Researcher: The target is a bacterial inorganic diphosphatase: MIKVFIQDEAGSYDRNLHNEKTLEYKSTFRISRPYPYPYGFIIGTSAEDKDNVDCYVITNERLKTGTIVECEPIGLLEQVEDGEVDHKILAVIPGEDSELGEGLLEVFRDFISHVLGKRASVGRLLPREAALRHIQAFRDA

The starting minibinder is: QSFEEQVREIMRAMRRNPGNASELAQELFEAYQAARREQEEEEQSEEEREEMAALLMQAMFDMFKAADDDEEQAPEIQDFMDQVMRLQ

Predicted structure:
Amino acid sequence: MIKVFIQDEAGSYDRNLHNEKTLEYKSTFRISRPYPYPYGFIIGTSAEDKDNVDCYVITNERLKTGTIVECEPIGLLEQVEDGEVDHKILAVIPGEDSELGEGLLEVFRDFISHVLGKRASVGRLLPREAALRHIQAFRDA
Amino acid sequence: QSFEEQVREIMRAMRRNPGNASELAQELFEAYQAARREQEEEEQSEEEREEMAALLMQAMFDMFKAADDDEEQAPEIQDFMDQVMRLQ
Repeated sequence: MIKVFIQDEAGSYDRNLHNEKTLEYKSTFRISRPYPYPYGFIIGTSAEDKDNVDCYVITNERLKTGTIVECEPIGLLEQVEDGEVDHKILAVIPGEDSELGEGLLEVFRDFISHVLGKRASVGRLLPREAALRHIQAFRDA
Repeated sequence: QSFEEQVREIMRAMRRNPGNASELAQELFEAYQAARREQEEEEQSEEEREEMAALLMQAMFDMFKAADDDEEQAPEIQDFMDQVMRLQ
């Protein structure tokens, strides 16, 4: 189980910035495509003053910005952004399920390519074990 | 070199040295102004202009985030974002 702070709501064109230690809202910026799923960061994964690990919550539930949701990691979306590894965790709400298939991958490719263009490349969907290793690598000391 | 390619290179430079975020934001804004002047000469569509502005603003926001709470850099990057919005 992980705790995800929801920054950005599914269907929204708003990208929110929060102080990732205090959770205080800082600012909002418009993006060119709506978020396909709720998006935020995993609390307690900001080792060495880095930003926390980002996470999409694959759900049809309306998750509001500023809430903390307990989630189950199910996979890792491979992403390189601006020449650096920037993988995202995929998670579900407990009791829900989702397939990590080509349909889901194409949703993310479409979203990310329109928002970031040539700055980002999207690779594969990796299984839960890869997600857990990635989270552990960035856990706070 | 297209504007999108310039944005990519500037953002890669920012990732390697985030301490230069405000200087790189200035470079990005100057690249945007140059690309916008070329767009006007080529009579490109409003959609292409909006896409260029969106790409710029996304990059500026990421630089703003990378500046963290740096009291000198963050306000400068915000000023560039405000200037872009006024050009729209």

Modeller: All structures and mutation effects here are computed predictions, not measurements.

Researcher: Characterise the effect of the binder mutations Glu51Asp+Phe61His.

Modeller: Predicted binding improves, and this design becomes the template. His61 keeps the packing on target Phe29 but gives up target Arg15 and Leu17, while Asp51 newly grazes target Arg33. Neither mutation can be credited alone.

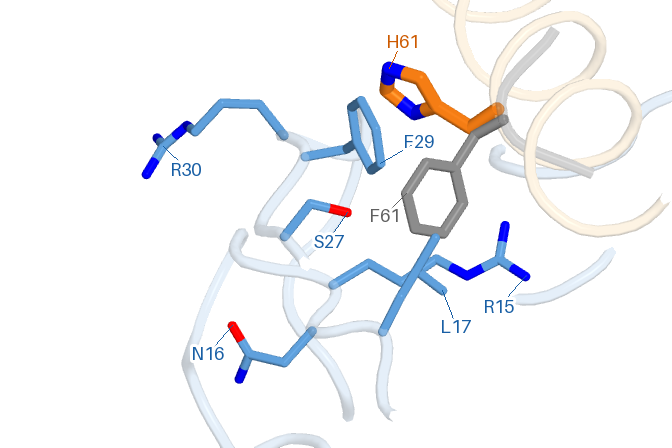
Phe61His near target Arg15, Leu17 and Phe29, with the old side chain gray, the new orange and target residues blue. Throughout, dashed lines are the polar contacts of just the one model drawn; the text goes by what most predictions agree on, which may be fewer bonds.

Researcher: How does Ser22Arg+Glu27Arg alter recognition?

Modeller: Predicted recognition worsens, so the template stays. Neither helix 2 position holds a target contact before or after. Binder Glu5 stops packing on target Lys118, but the contacts offer no direct explanation.

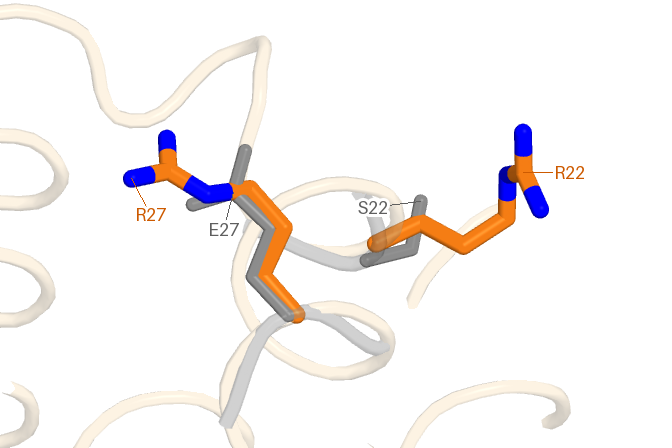
Ser22Arg+Glu27Arg, with no target residue near enough to draw.

Researcher: Gln58Met+His61Glu would impair recognition. True?

Modeller: Not true; predicted recognition stays about level, and the template is kept. The binder sits differently: position 58 trades target Val115 and Leu116 for Arg119, while position 61 leaves target Phe29 for Leu17 and a salt bridge with target Arg15.

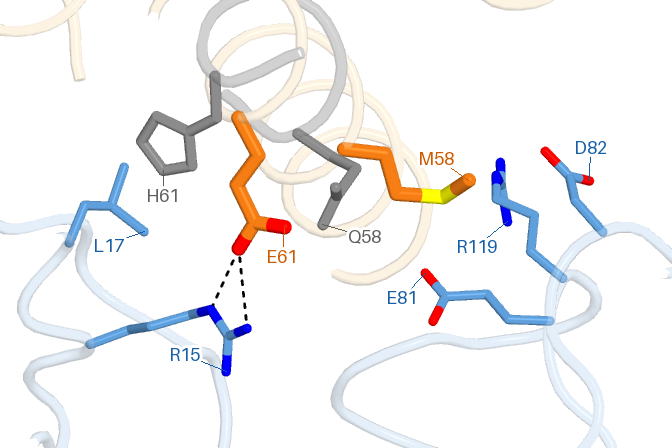
Gln58Met+His61Glu near target Arg15, Leu17 and Arg119, with the old binder laid onto the new pose.

Researcher: Characterise the effect of Arg8Asp+Asp51Gly.

Modeller: Predicted binding suffers badly, with no reliable placement. Binder Arg8 packs on target Lys118 in the template, and aspartate may be too short to replace it. Glycine may also loosen helix 3 near target Arg33.

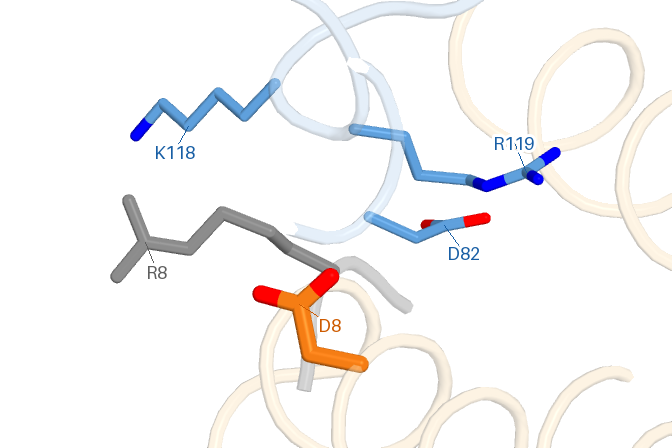
Arg8Asp near target Asp82, Lys118 and Arg119.

Researcher: How does Glu47Gln+Leu55Thr alter recognition?

Modeller: Predicted recognition worsens sharply, and the pose becomes uncertain. In the template, Glu47 has no stable contact, whereas Leu55 rests against target Leu116. Losing that hydrophobic packing is the likelier cause.

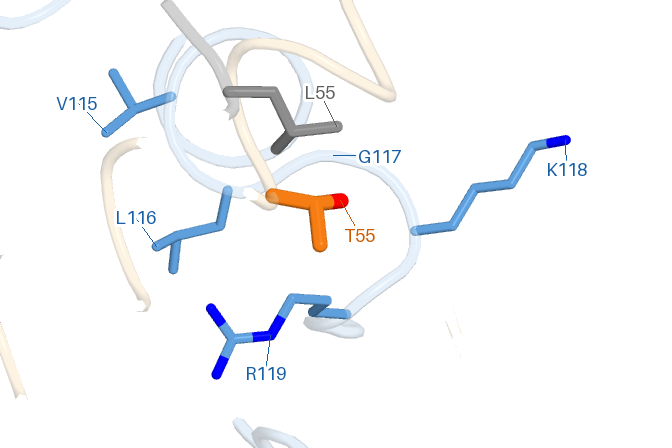
Leu55Thr near target Val115 and Leu116.

Researcher: Asp51Ser+Phe64His would impair recognition. True?

Modeller: True, predicted recognition is impaired, although binder Gln58 gains packing on target Phe29. Position 51 loses its light touch on target Arg33, perhaps a useful charge attraction. Position 64 has no lasting contact either way.

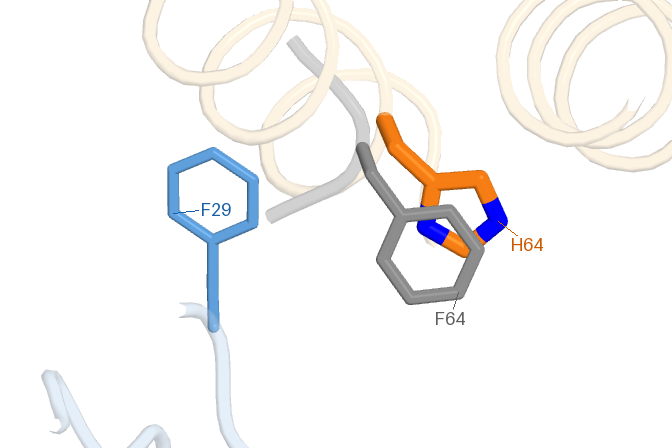
Phe64His near target Phe29.

Researcher: Characterise the effect of Arg12Tyr+Arg15Tyr.

Modeller: Predicted binding suffers greatly, leaving no dependable pose. The template's Arg12 packs on target Asp82, and its Arg15 forms salt bridges with target Glu81, Asp82 and Glu84. Bulky, neutral tyrosines probably suit this acidic patch poorly.

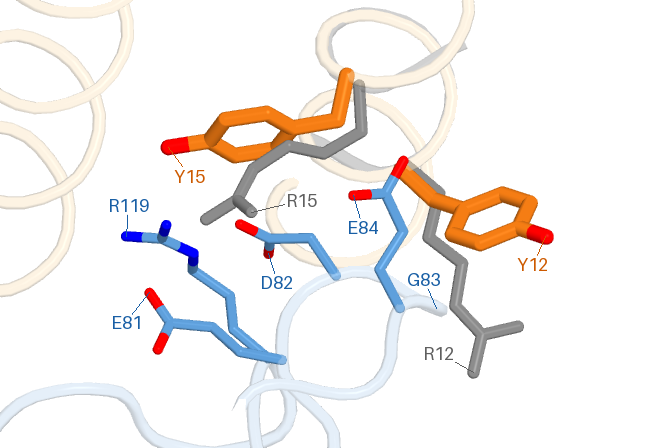
Arg12Tyr+Arg15Tyr laid onto the template's pose, near target Glu81, Asp82 and Glu84.

Researcher: How does Glu5Asp+Leu55Thr alter recognition?

Modeller: Predicted recognition worsens sharply, with the placement unresolved. Shortening binder Glu5 may strain its salt bridge with target Lys118. Both designs containing Leu55Thr fare badly, which suggests that packing on target Leu116 matters, though neither isolates it.

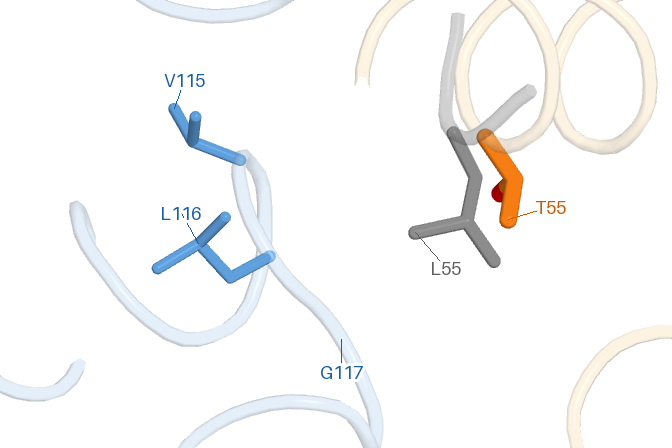
Leu55Thr near target Val115, Leu116 and Gly117.

Researcher: Met11Gln+Gln58Phe would impair recognition. True?

Modeller: True, predicted recognition is severely impaired, and no trustworthy pose emerges. The template's Met11 lies against target Asp82 and Arg119, and its Gln58 against target Val115 and Leu116. Added polarity at 11 or a rigid ring at 58 could disturb that fit.

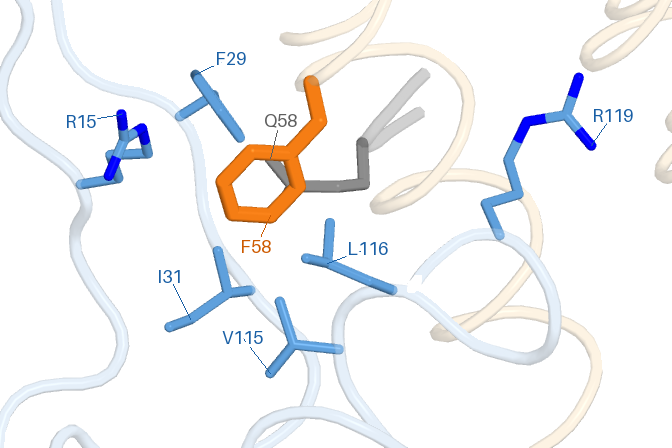
Gln58Phe near target Phe29, Val115 and Leu116.

Researcher: Characterise the effect of Ala54Thr+Met57Leu.

Modeller: Predicted binding improves, giving a new template. Where Ala54 only brushes target Ser32, Thr54 hydrogen-bonds to its side chain and backbone and packs on target Ile31 and Val115. Threonine's hydroxyl and methyl seem suited to this mixed surface. Leu57 adds packing on target Phe29, and binder Glu47 gains a salt bridge with target Arg33, though binder Arg15 loses its bridge to target Glu81.

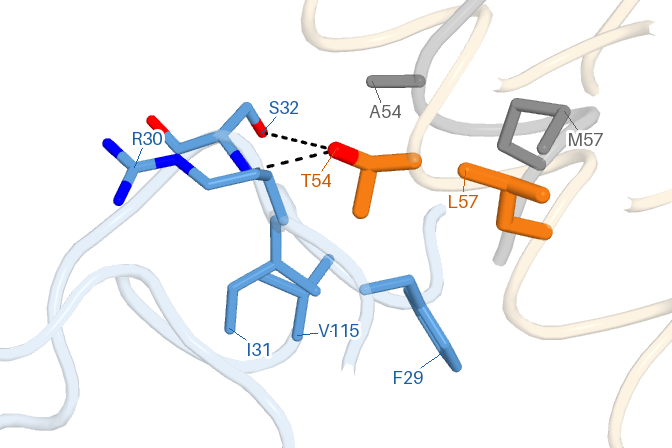
Ala54Thr+Met57Leu near target Phe29, Ile31, Ser32 and Val115.

Researcher: How does Glu47Arg+Glu50Val alter recognition?

Modeller: Predicted recognition worsens greatly. Position 47 swaps its salt bridge with target Arg33 for a like-charge encounter, probably repulsive. Val50 packs on target Ser32, which Glu50 only skims, but binder Thr54 loses its hydrogen bond to that side chain.

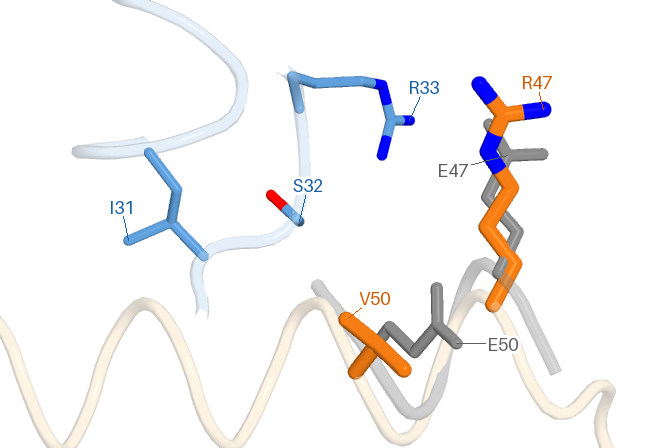
Glu47Arg+Glu50Val near target Ser32 and Arg33.

Researcher: Met11Tyr+Asp62Gln would impair recognition. True?

Modeller: True, predicted recognition is heavily impaired. Tyr11 keeps methionine's packing partners, but Gln62 gives up the salt bridge with target Arg119, a plausible cause. Binder Val7 and Arg12 also lose their packing.

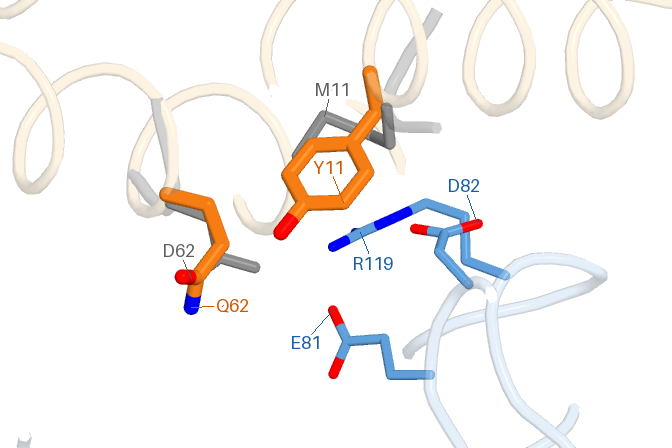
Met11Tyr+Asp62Gln near target Glu81, Asp82 and Arg119.

Researcher: Characterise the effect of Arg15Asn+Gln58Trp.

Modeller: Predicted binding is essentially unaltered, so the template stays. Asn15 replaces the salt bridge to target Asp82 with a hydrogen bond to its backbone. Trp58 loses a hydrogen bond to target Arg15 but spreads onto target Ile31, Val115 and Leu116. Gains and losses may cancel.

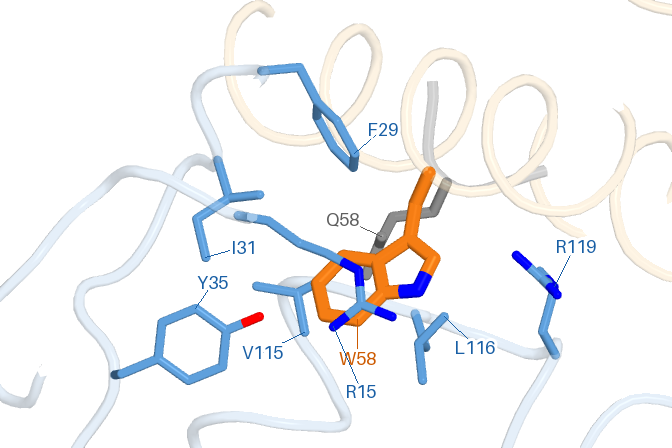
Gln58Trp near target Arg15, Phe29, Ile31, Val115 and Leu116.

Researcher: How does Leu57Glu+Lys65Gln alter recognition?

Modeller: Predicted recognition is about unchanged, and neither mutation is kept. Glu57 still packs on target Phe29, and Gln65 holds target Asp51 by a hydrogen bond instead of a salt bridge, apparently an adequate substitute.

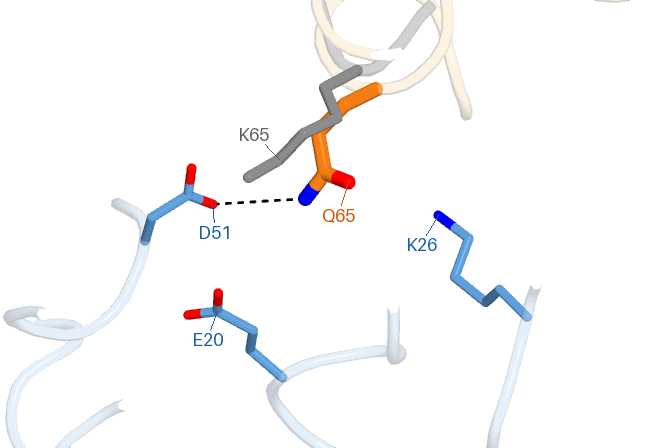
Lys65Gln near target Glu20, Lys26 and Asp51.

Researcher: Arg8Lys+Ala59Lys would impair recognition. True?

Modeller: True, predicted recognition falls steeply, with no settled pose. The template's Arg8 packs on target Lys118 and Arg119, and its Ala59 just reaches the latter. Lysine at 59 may crowd and repel that arginine, while lysine at 8 lacks the flat guanidinium group.

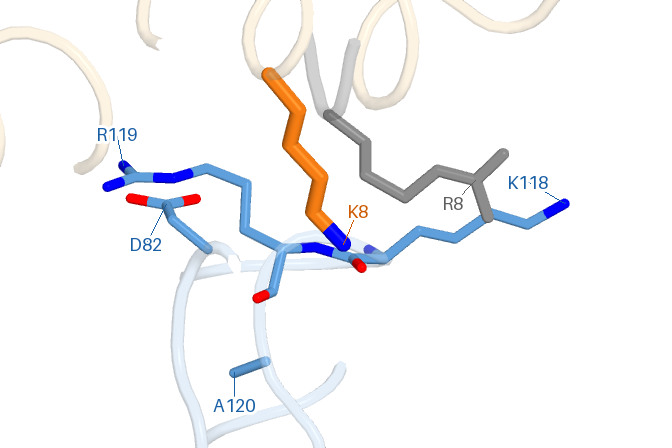
Arg8Lys laid onto the template's pose, near target Asp82, Lys118 and Arg119.

Researcher: Characterise the effect of Thr54Leu+Asp62Glu.

Modeller: Predicted binding suffers severely, and the placement is doubtful. Leucine lacks the hydroxyl that bonds to target Ser32. Glu62 keeps its charge, but its extra length may fit poorly between target Arg119 and the acidic target Glu81 and Asp82.

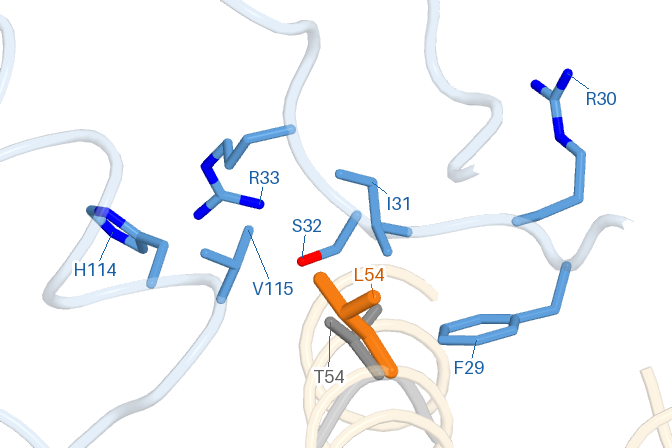
Thr54Leu laid onto the template's pose, near target Ile31, Ser32 and Val115.

Researcher: How does Glu4Asp+Phe64Leu alter recognition?

Modeller: Predicted recognition improves, and this becomes the template. Asp4 keeps the packing on target Lys118, bonds to its backbone and adds target Gly117, so the shorter acid may fit this loop better. Position 64 loses a faint contact with target Lys26. Binder Gln58 gains a hydrogen bond to target Val115's backbone, and binder Met81 reaches target Phe29. Either mutation could be responsible.

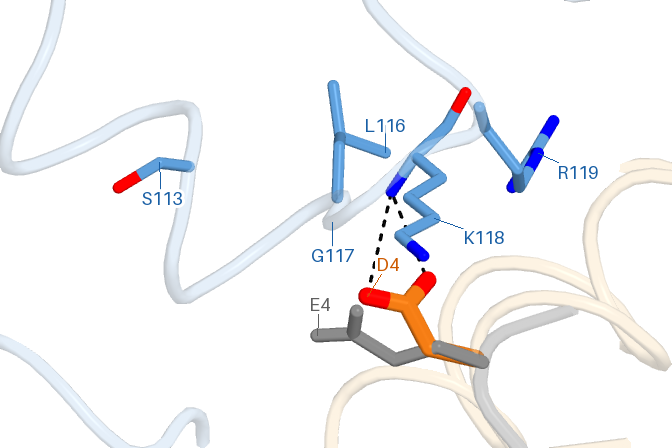
Glu4Asp near target Gly117 and Lys118.

Researcher: Val7Ala+His61Met would impair recognition. True?

Modeller: True, predicted recognition is greatly impaired. Ala7 scarcely reaches target Arg119, where valine packs. Met61 adds target Arg15 to its contacts with Leu17 and Phe29, possibly displacing binder Gln58, which loses its packing on that arginine and its bond to target Val115.

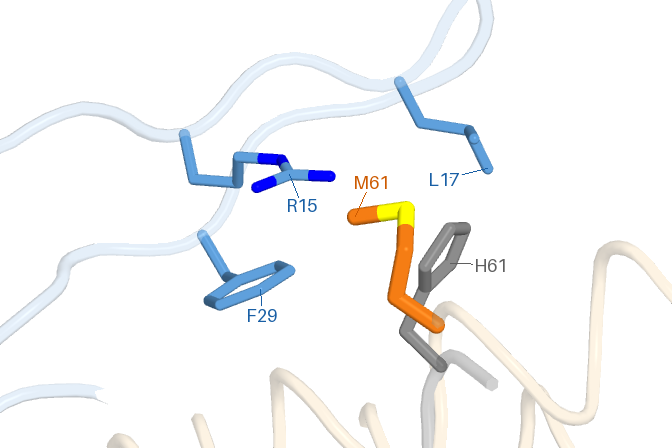
His61Met near target Arg15, Leu17 and Phe29.

Researcher: Characterise the effect of Met11Leu+Gln88Asn.

Modeller: Predicted binding suffers. Leu11 still packs on target Arg119, and position 88 loses only a glancing contact with target Arg30. However, binder Glu5 and Val7 let go of target Lys118 and Arg119 respectively, suggesting that helix 1 shifts.

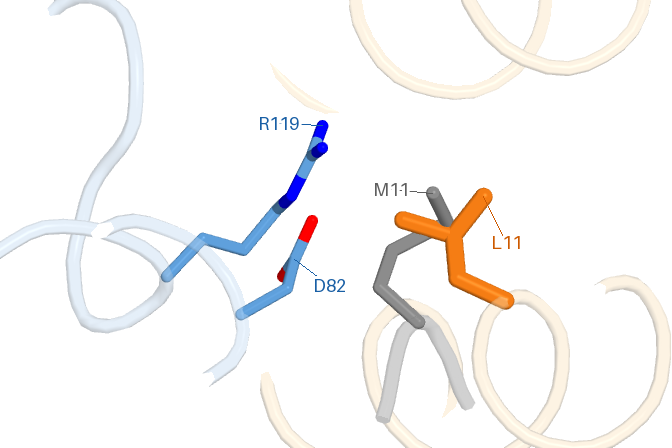
Met11Leu near target Asp82 and Arg119.

Researcher: Which design is best overall?

Modeller: The one carrying Glu4Asp+Glu51Asp+Ala54Thr+Met57Leu+Phe61His+Phe64Leu. It is predicted to bind far better than the start, with a confidently modelled interface: QSFDEQVREIMRAMRRNPGNASELAQELFEAYQAARREQEEEEQSEEEREDMATLLLQAMHDMLKAADDDEEQAPEIQDFMDQVMRLQ

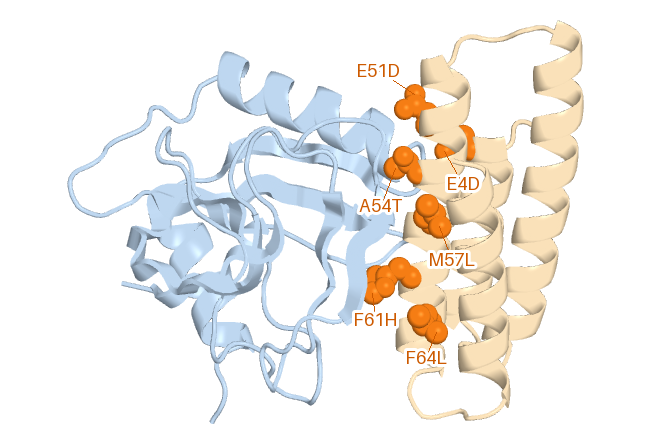
The final complex, with the target pale blue, the binder pale orange and the mutated side chains as orange spheres.

Researcher: What does this target want from a binder?

Modeller: The predictions favour an interface carried by helices 1 and 3. On helix 1, they favour acidic Asp4 and Glu5 plus Arg8 against target Lys118, hydrophobic Val7 and Met11 against target Arg119, and arginines at 12 and 15 facing target Asp82.

On helix 3, they favour acids at 47 and 51 near target Arg33, a small hydroxyl-bearing Thr54 at target Ser32, hydrophobic Leu55 on target Leu116, and Asp62 paired with target Arg119. Binder Leu57, Gln58 and His61 gather around target Phe29, helped by Met81 and Met85 of helix 4. Binder positions 15, 57, 58 and 65 tolerate some substitutes that preserve contact.

They disfavour positive charge at 47 or 59, tyrosines facing the acidic patch, smaller side chains at 7 or 55, and replacing binder Arg8, Met11, Thr54 or Asp62. Because the mutations come in pairs, each single-position preference remains an inference.